# A nanobody against a DUF3168 domain-containing protein

The target is a DUF3168 domain-containing protein from Coriobacteriia: MVSSLELVCKWVRGVLGVRVGTYPPASATTATEGARPFAVVTRTGGEVDYPHESPAFAVQVWAADEATAETDAYLVAIACKTMPPTDAHVNAVLVPTVLSYGRMDGGWFVWQTNVNLEVNLLD

The starting nanobody, numbered sequentially along its chain, is: QLQLVESGGGLVQAGGSMRLSCAASGSSSDYLMGWHRQAPGKQRELVAAIFKVAYFADDSVKGRFTISRDNTKNTVYLQMNSLKVEDTAVYYCARFDTTDVDKFYWGQGTQVTVSS

Structure prediction before any mutation:
């Protein structure tokens, strides 16, 4: 089974069509005007009760303007309902939440969608 | 109760243009409007959305389609140009209320058919 982190990264990449990784790209030191948005996905927790797991993820959108970061974070939230990740091991995608970190280091605006899955670890 | 009414679908020849409209009843609030489509035998997919900015799911759509909002009419438009046979699908308007992420509404859909 592909890890749930890899699954969420692939899914976010499909939803937003941006670079997605588990850390900001090396080129992302300063947000210049017109800089392309990207996403950073991290596992923030979740219970494991083998063969089941309830992983939690922070999906951060980094953008040079707040309107883009906010829009893209809500696109991820809507995708939880309209185009959830499709994988035989994913039993459910729970109701997401969205929050803002405002303007962060380097002038990036960061909005976050919290995504929670319920997965079956059996192959 | 919120209602979404799509209009503007129909039959068009390849290379042609079509404008879809999605009118929402009720009061305006902060919401994201999206257009999804479902071709026969395929899963429903996002085409375009608008909230604070416009978003397009695919580069080929981005160059041919535009999305706009008229807040005075509570209406979102999808302008589709240079239509291709593969654009044939039922197009669904969707509304997502950003103040309550559980509130999500679909329209009934409008058929777009592109003939060669």
């Amino acid at each position: 089974m592909v890890s749930s982190l890899e699954l969420v990264c692939k899914w976010v990449r499909g939803v937003l069509g941006v670079r997605v990784g588990t850390y900001p790209p090396a080129s992302a030191t300063t947000a210049t005007e017109g800089a392309r948005p990207f996403a950073v996905v991290t596992r923030t927790g979740g219970e494991v009760d083998y063969p089941h797991e309830s992983p939690a993820f922070a999906v951060q959108v980094w953008a040079a303007d707040e309107a883009t970061a906010e829009t893209d974070a809500y696109l991820v939230a809507i995708a939880c309902k309209t185009m959830p990740p499709t994988d035989a091991h994913v039993n459910a995608v729970l109701v997401p939440t969205v929050l803002s970190y405002g303007r962060m280091d380097g002038g990036w605006f960061v909005w976050q969608t919290n995504v929670n899955l319920e997965v079956n670890l059996l192959d | 109760q919120l209602q979404l009414v799509e209009s503007g679908g129909g039959l068009v020849q390849a290379g042609g243009s079509m404008r879809l409209s999605c009118a929402a009843s009720g009061s305006s609030s902060d919401y994201l409007m999206g257009w999804h489509r479902q071709a026969p035998g395929k899963q429903r997919e996002l085409v375009a959305a608008i909230f604070k900015v416009a978003y397009f799911a695919d580069d080929s759509v981005k160059g041919r389609f535009t999305i706009s909002r008229d807040n005075t009419k509570n209406t979102v438009y999808l302008q589709m140009n240079s239509l291709k046979v593969e654009d044939t699908a039922v197009y669904y308007c969707a509304r997502f209320d950003t103040t309550d992420v559980d509130k999500f509404y679909w329209g009934q859909g409008t058929q777009v058919t592109v003939s060669s």

All structures and binding outcomes here are computed predictions, not experimental measurements.

## The three CDRs on the target helix

The first step combines Lys52Ser and Tyr55Asn in CDR2 with Thr98Ile in CDR3. Lys52 forms a salt bridge with target Glu70, Tyr55 hydrogen-bonds to the backbone of target Val15 and Leu16, and Thr98 rests on target Tyr74. The variant's predicted affinity sinks far below that of the starting design, which remains the running best. No reliable pose emerges, plausibly because the shorter CDR2 side chains cannot reach their partners, though the three effects cannot be separated.

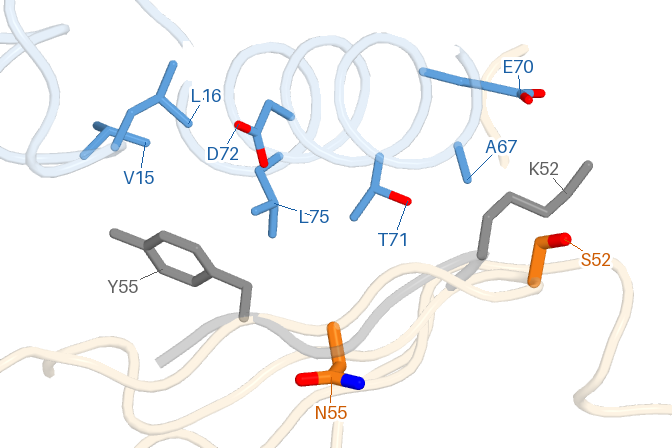
Tyr55Asn and Lys52Ser are overlaid on the earlier pose near target Val15, Leu16 and Glu70, with old side chains gray, new ones orange and target residues blue. Dashes in these pictures mark polar contacts in a single prediction; some don't hold up in repeat predictions, and the text doesn't count them.

Next come Lys52Arg and Val53Glu. Both original residues lie against target Ala67 and make backbone hydrogen bonds to target Thr71. Binding after these mutations is predicted to be much weaker. The binder cannot be placed with confidence, and I suspect the cost of pressing a carboxylate against the helix, although arginine may contribute.

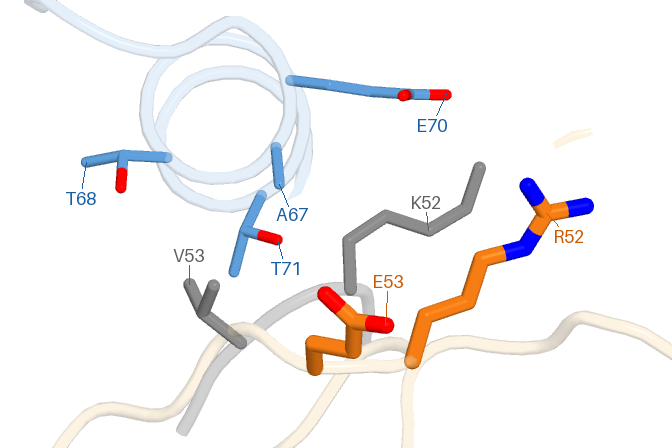
Lys52Arg and Val53Glu are overlaid on the earlier pose near target Ala67, Glu70 and Thr71.

Val53Glu is then paired with Tyr55Ile, changing the residues that cover target Thr71 and Leu16, respectively. The pair likely makes the nanobody a far looser binder. There is no dependable pose, but the variant both adds a charge at a packing site and gives up tyrosine's ring and hydroxyl.

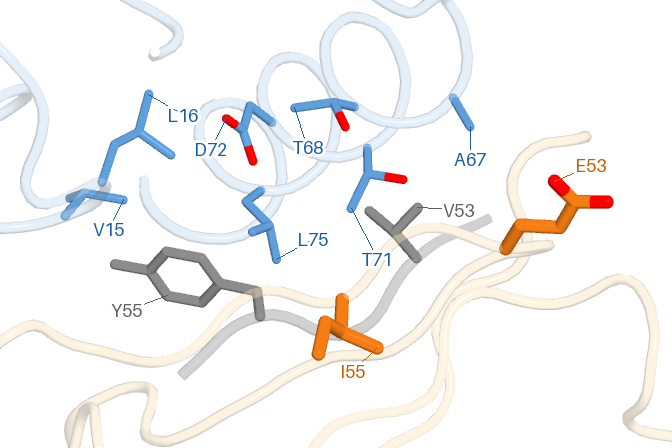
Tyr55Ile and Val53Glu appear with target Val15, Leu16, Ala67 and Thr71.

Leu32Asp changes a CDR1 leucine that sits against target Tyr74 and Leu75. With this mutation, predicted binding suffers badly. No convincing complex forms, presumably because aspartate would have to shed water against a hydrophobic surface with no compensating charge.

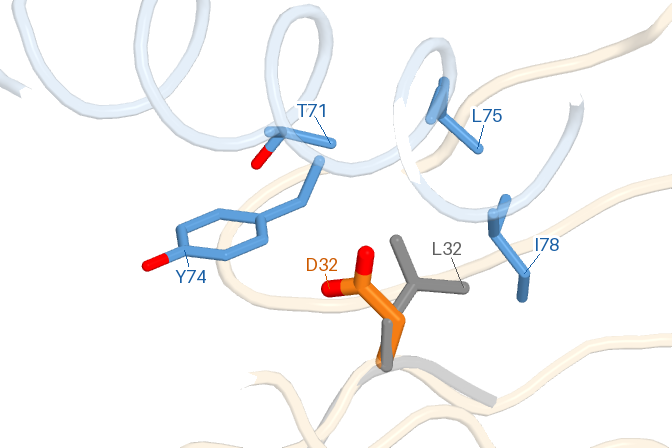
Leu32Asp is overlaid on the earlier pose near target Tyr74 and Leu75.

Ala49Leu and Phe96Thr follow. Ala49 in CDR2 grazes target Leu75, while Phe96 in CDR3 covers target Tyr74, Ala77 and Ile78. Introduced into the running best, they produce a large predicted loss in binding. The pose is uncertain, and either crowding at 49 or lost hydrophobic contact at 96 could be responsible.

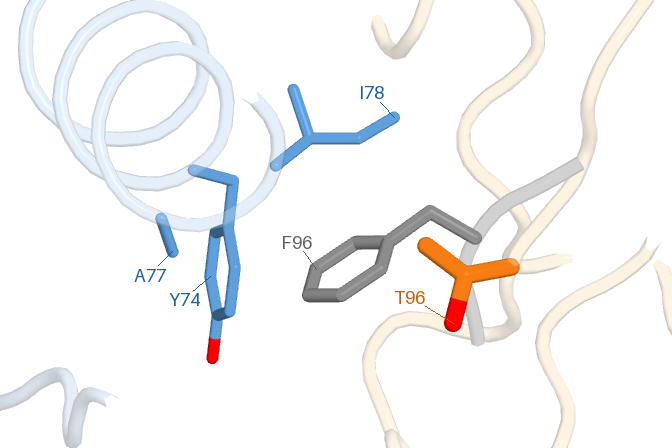
Phe96Thr is overlaid on the earlier pose near target Tyr74, Ala77 and Ile78.

Phe96Val replaces the same ring, alongside Asp100Asn at a CDR3 position with no lasting target contact. This variant's affinity probably rises above the running best, and both mutations are carried forward. Val96 keeps the contact with target Ile78, and Asn100 stays free. Elsewhere, binder His36 gains packing and a hydrogen bond with target Thr82, and binder Val101 meets target Tyr74. The smaller side chain may let the nanobody settle closer, though removing the charge at 100 could also help.

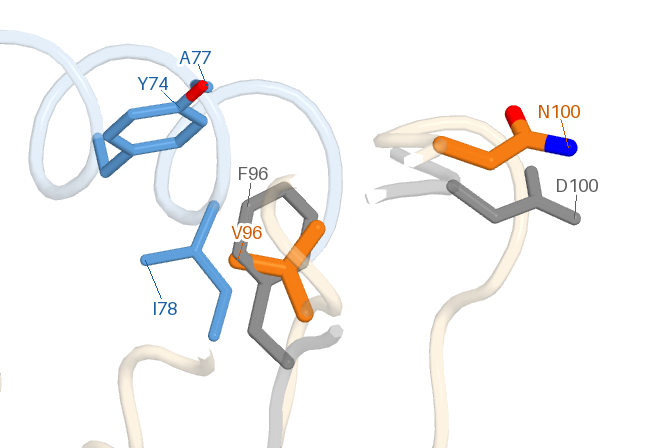
Phe96Val and Asp100Asn appear with target Tyr74, Ala77 and Ile78.

## CDR2 and CDR3, from target Ala67 to Val95

The next step joins Lys52Arg to Thr98Met. Lys52 pairs with target Glu70, and Thr98 now has a backbone hydrogen bond to target Tyr74 as well as packing against it. Modelled binding after the change is much weaker. No trustworthy pose remains. Arginine keeps the positive charge, so side-chain size or shape at either position is the likelier problem.

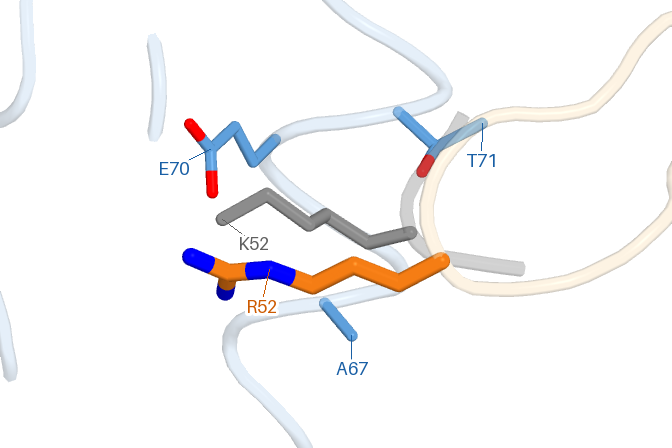
Lys52Arg is overlaid on the earlier pose near target Ala67, Glu70 and Thr71.

Asp102Phe alters a CDR3 residue that leans on target Val95. It likely makes the nanobody a far looser binder than the running best. The placement becomes uncertain, suggesting that a large, rigid ring fits poorly here.

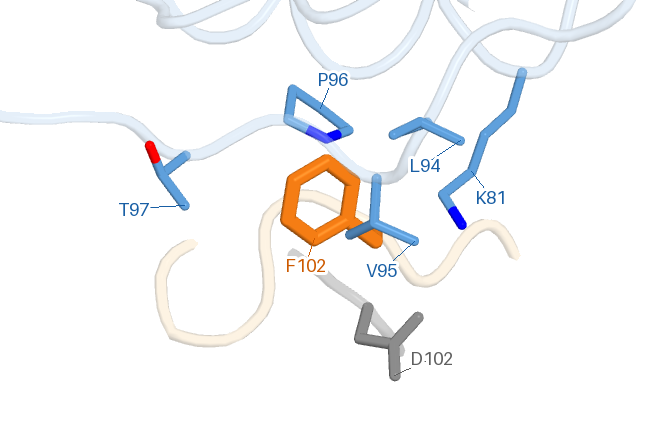
Asp102Phe is overlaid on the earlier pose near target Lys81, Val95 and Pro96.

Val53Leu and Val96Leu lengthen two valines, the first against target Ala67 and Thr71, the second against target Ile78. Here predicted binding suffers severely, leaving no reliable pose. Both sites stay hydrophobic, so the added length or the loss of branching near the backbone may matter at one or both.

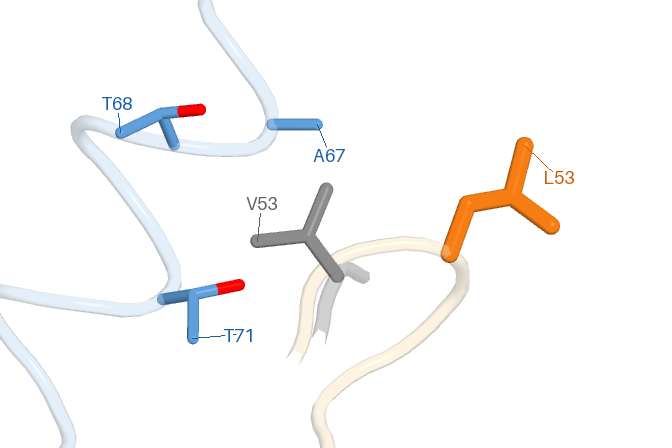
Val53Leu is overlaid on the earlier pose near target Ala67, Thr68 and Thr71.

Val101Ile adds one carbon to a CDR3 side chain resting on target Tyr74. Introduced into the running best, it produces a loss in computed binding. Ile101 still meets that ring, and binder Asp102 gains a backbone hydrogen bond to target Lys81, but binder Thr98 loses its own to target Tyr74. The extra bulk may shift the loop unfavorably.

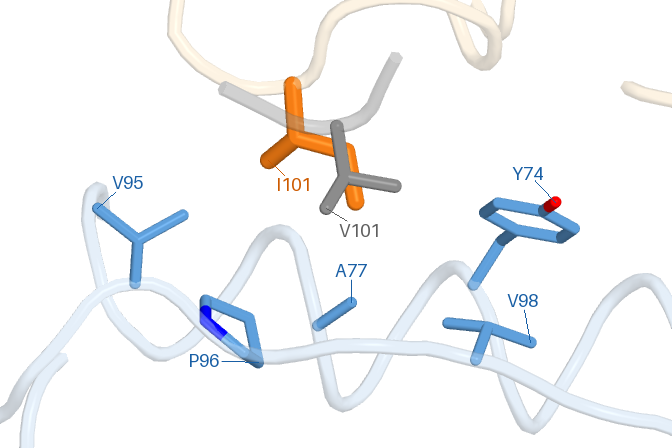
Val101Ile appears with target Tyr74, Ala77 and Val95.

## CDR1 and CDR2 around target Thr71 and Leu75

Tyr55Phe removes only the hydroxyl from a residue that lies against target Leu16 and Leu75 and hydrogen-bonds to the target backbone at Val15 and Leu16. The variant's affinity probably sinks far below the running best. No secure pose survives even though the ring is kept, which argues that the hydroxyl's hydrogen bonds anchor the binder.

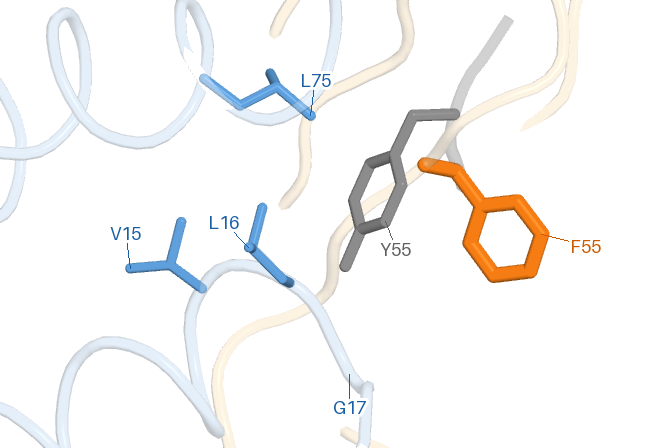
Tyr55Phe appears with target Val15, Leu16, Gly17 and Leu75.

Val53Asp changes just the valine beside target Ala67 and Thr71. Binding afterward is predicted to be much weaker. The complex is poorly defined, as it is with glutamate at 53, and this single mutation suggests that an acid suits the site badly.

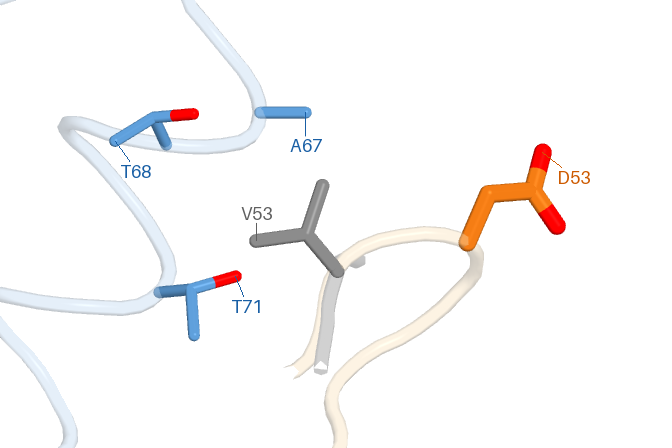
Val53Asp is overlaid on the earlier pose near target Ala67, Thr68 and Thr71.

Leu32Phe comes with Tyr55Ala. Leu32 now spans target Tyr74, Leu75 and Ile78, and Tyr55 shares the contact with Leu75. Together the mutations likely make a far looser binder, with no credible pose. Losing the tyrosine could explain that alone, so we learn little about phenylalanine at 32.

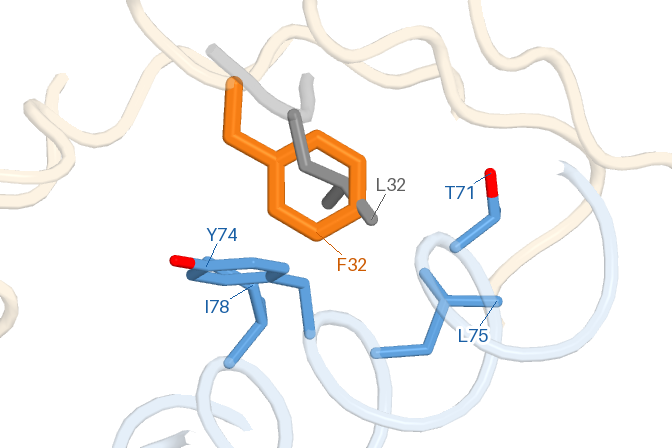
Leu32Phe appears with target Tyr74, Leu75 and Ile78.

## The CDR3 tip near target Val95 and Pro96

Val101Asn puts a polar amide in place of the valine against target Tyr74. With this mutation, predicted binding improves, and the variant becomes the running best. Asn101 only brushes target Tyr74 and the stretch from Val95 to Val98, while binder framework Arg44 gains a hydrogen bond to the backbone of target Thr82. Lighter packing at 101 may let the whole binder seat better, consistent with the isoleucine result.

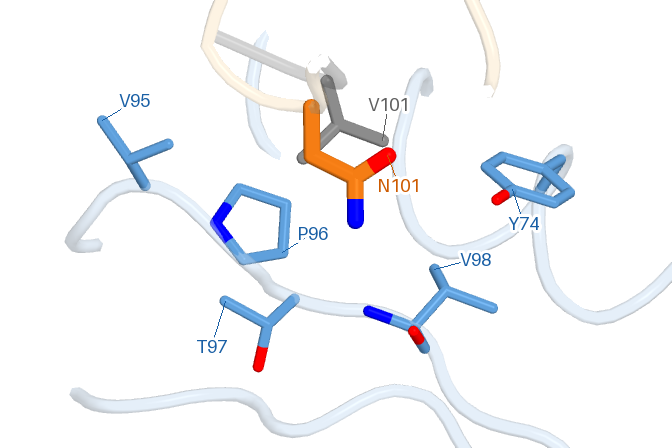
Val101Asn appears with target Tyr74 and Val95 through Val98.

Asp102Phe is tried in this background, where the aspartate only skims target Val95. Introduced into the running best, it produces a large predicted loss in binding. The pose is again unresolved, so the ring appears unsuitable with either neighbor at 101.

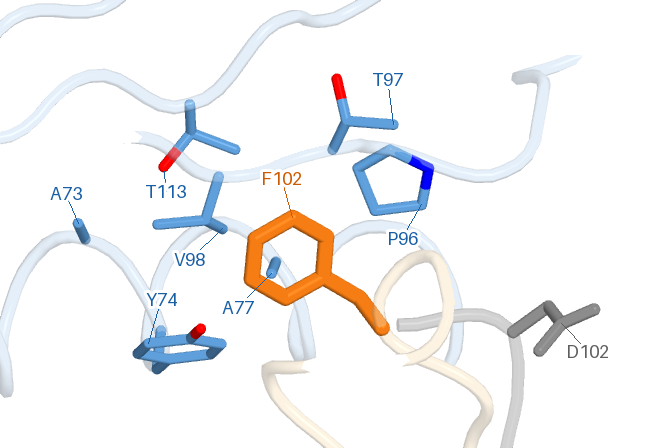
Asp102Phe is overlaid on the earlier pose near target Tyr74, Ala77 and Pro96.

Val53Ile, Asn101Pro and Asp102Ile arrive together. Val53 sits on target Ala67 and Thr71, while both CDR3 residues make glancing contacts around target Val95. The variant's affinity probably rises above the running best, and all three mutations are kept. Ile53 retains valine's contacts and adds target Thr68, Ile102 packs against target Pro96, and Pro101 has no persistent contact. Added hydrophobic packing and a stiffer loop are both plausible reasons, but no one mutation can take the credit.

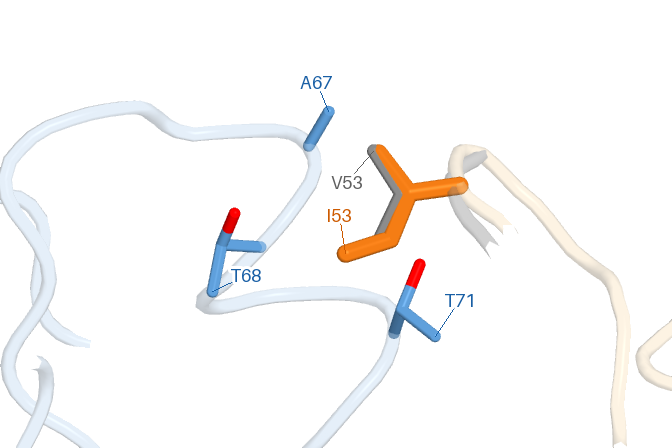
Val53Ile appears with target Ala67, Thr68 and Thr71.

## The helix face from target Glu70 to Ile78

Lys52His and Thr98Val change the binder's partners for target Glu70 and Tyr74, respectively. Binding after this step is expected to be much weaker. Neither new residue holds a steady contact, and binder Ile53 loses its packing against target Ala67 and its backbone hydrogen bond to target Thr71. Without the salt bridge CDR2 may lift away, although Val98 could share the blame.

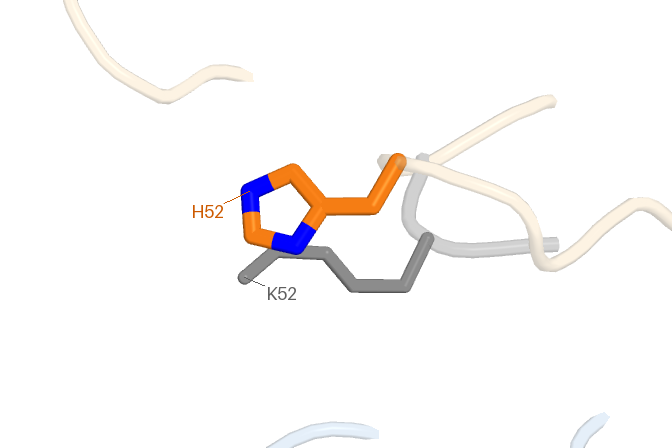
Lys52His is shown with the old binder laid onto the new pose and no target residues drawn.

Arg95Tyr changes a CDR3 residue that only just reaches target Ile78. It likely makes the nanobody a far looser binder. Tyr95 finds no stable partner on the target. Binder Ile102 picks up target Tyr74, but binder Leu32, His36 and Phe104 lose target Leu75, Met83 and Pro96, respectively. Such scattered changes suggest that the arginine supports the loop's shape and the binder's orientation.

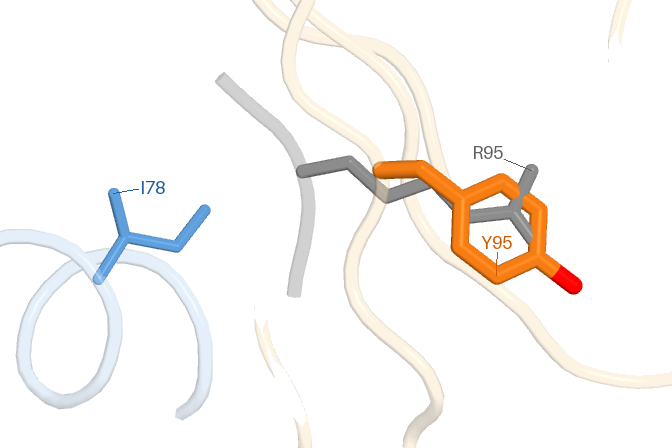
Arg95Tyr appears with target Ile78.

Ala49Ser, Val96Leu and Ile102Leu are combined next. Ala49 grazes target Leu75, Val96 meets target Tyr74 and Ile78, and Ile102 rests on target Pro96. With these mutations, predicted binding suffers heavily. There is no reliable pose to explain why, though leucine at 96 is a suspect, being shared with an earlier large loss.

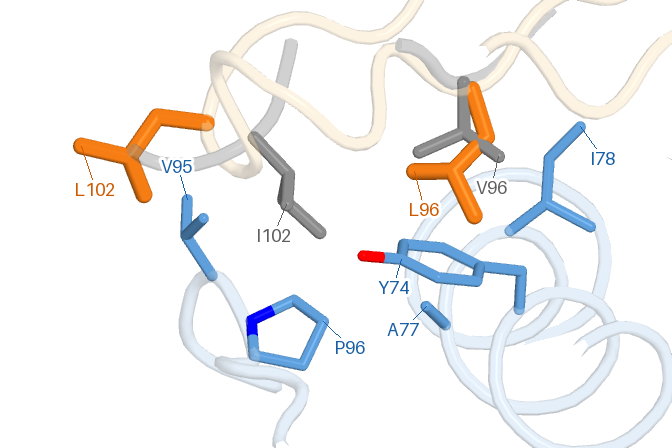
Val96Leu and Ile102Leu are overlaid on the earlier pose near target Tyr74, Ile78 and Pro96.

## The whole interface

The overall best carries Val53Ile, Phe96Val, Asp100Asn, Val101Pro and Asp102Ile. It is predicted to bind far better than the start, with a confidently modelled interface.

Its sequence is: QLQLVESGGGLVQAGGSMRLSCAASGSSSDYLMGWHRQAPGKQRELVAAIFKIAYFADDSVKGRFTISRDNTKNTVYLQMNSLKVEDTAVYYCARVDTTNPIKFYWGQGTQVTVSS

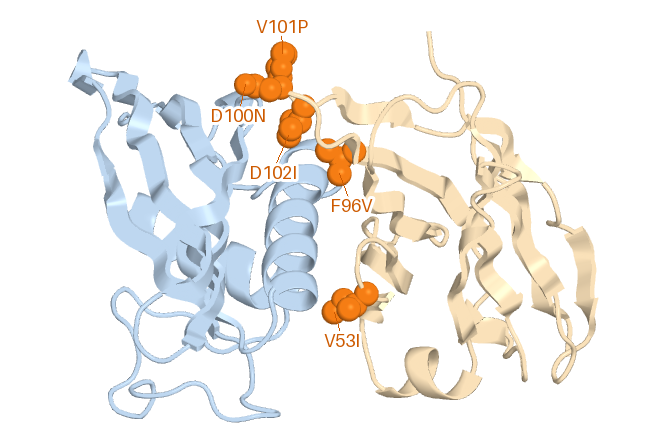
The final complex shows the target in pale blue and the binder in pale orange, with side chains that differ from the start as orange spheres.

The predictions favor a binder that covers the target helix around Tyr74, Leu75 and Ile78 with largely hydrophobic side chains, here Leu32, Phe51, Val96, Thr98 and Phe104. Polar anchors flank that patch. Binder Tyr55 needs its hydroxyl, apparently for the target backbone at Val15 and Leu16, and binder Lys52, never changed alone, pairs with target Glu70. Framework His36, Arg44, Leu46 and Trp106 hold the region of target Thr82 and Met83.

Compact, beta-branched hydrophobic residues are favored at binder positions 53, 96 and 102, although each enters alongside other mutations. Position 101 needs no firm contact, whereas Arg95 is worth keeping despite touching so little. The predictions argue against acids at 32 and 53, isoleucine at 101 and phenylalanine at 102, and they caution against treating leucine as interchangeable with valine or isoleucine on this surface.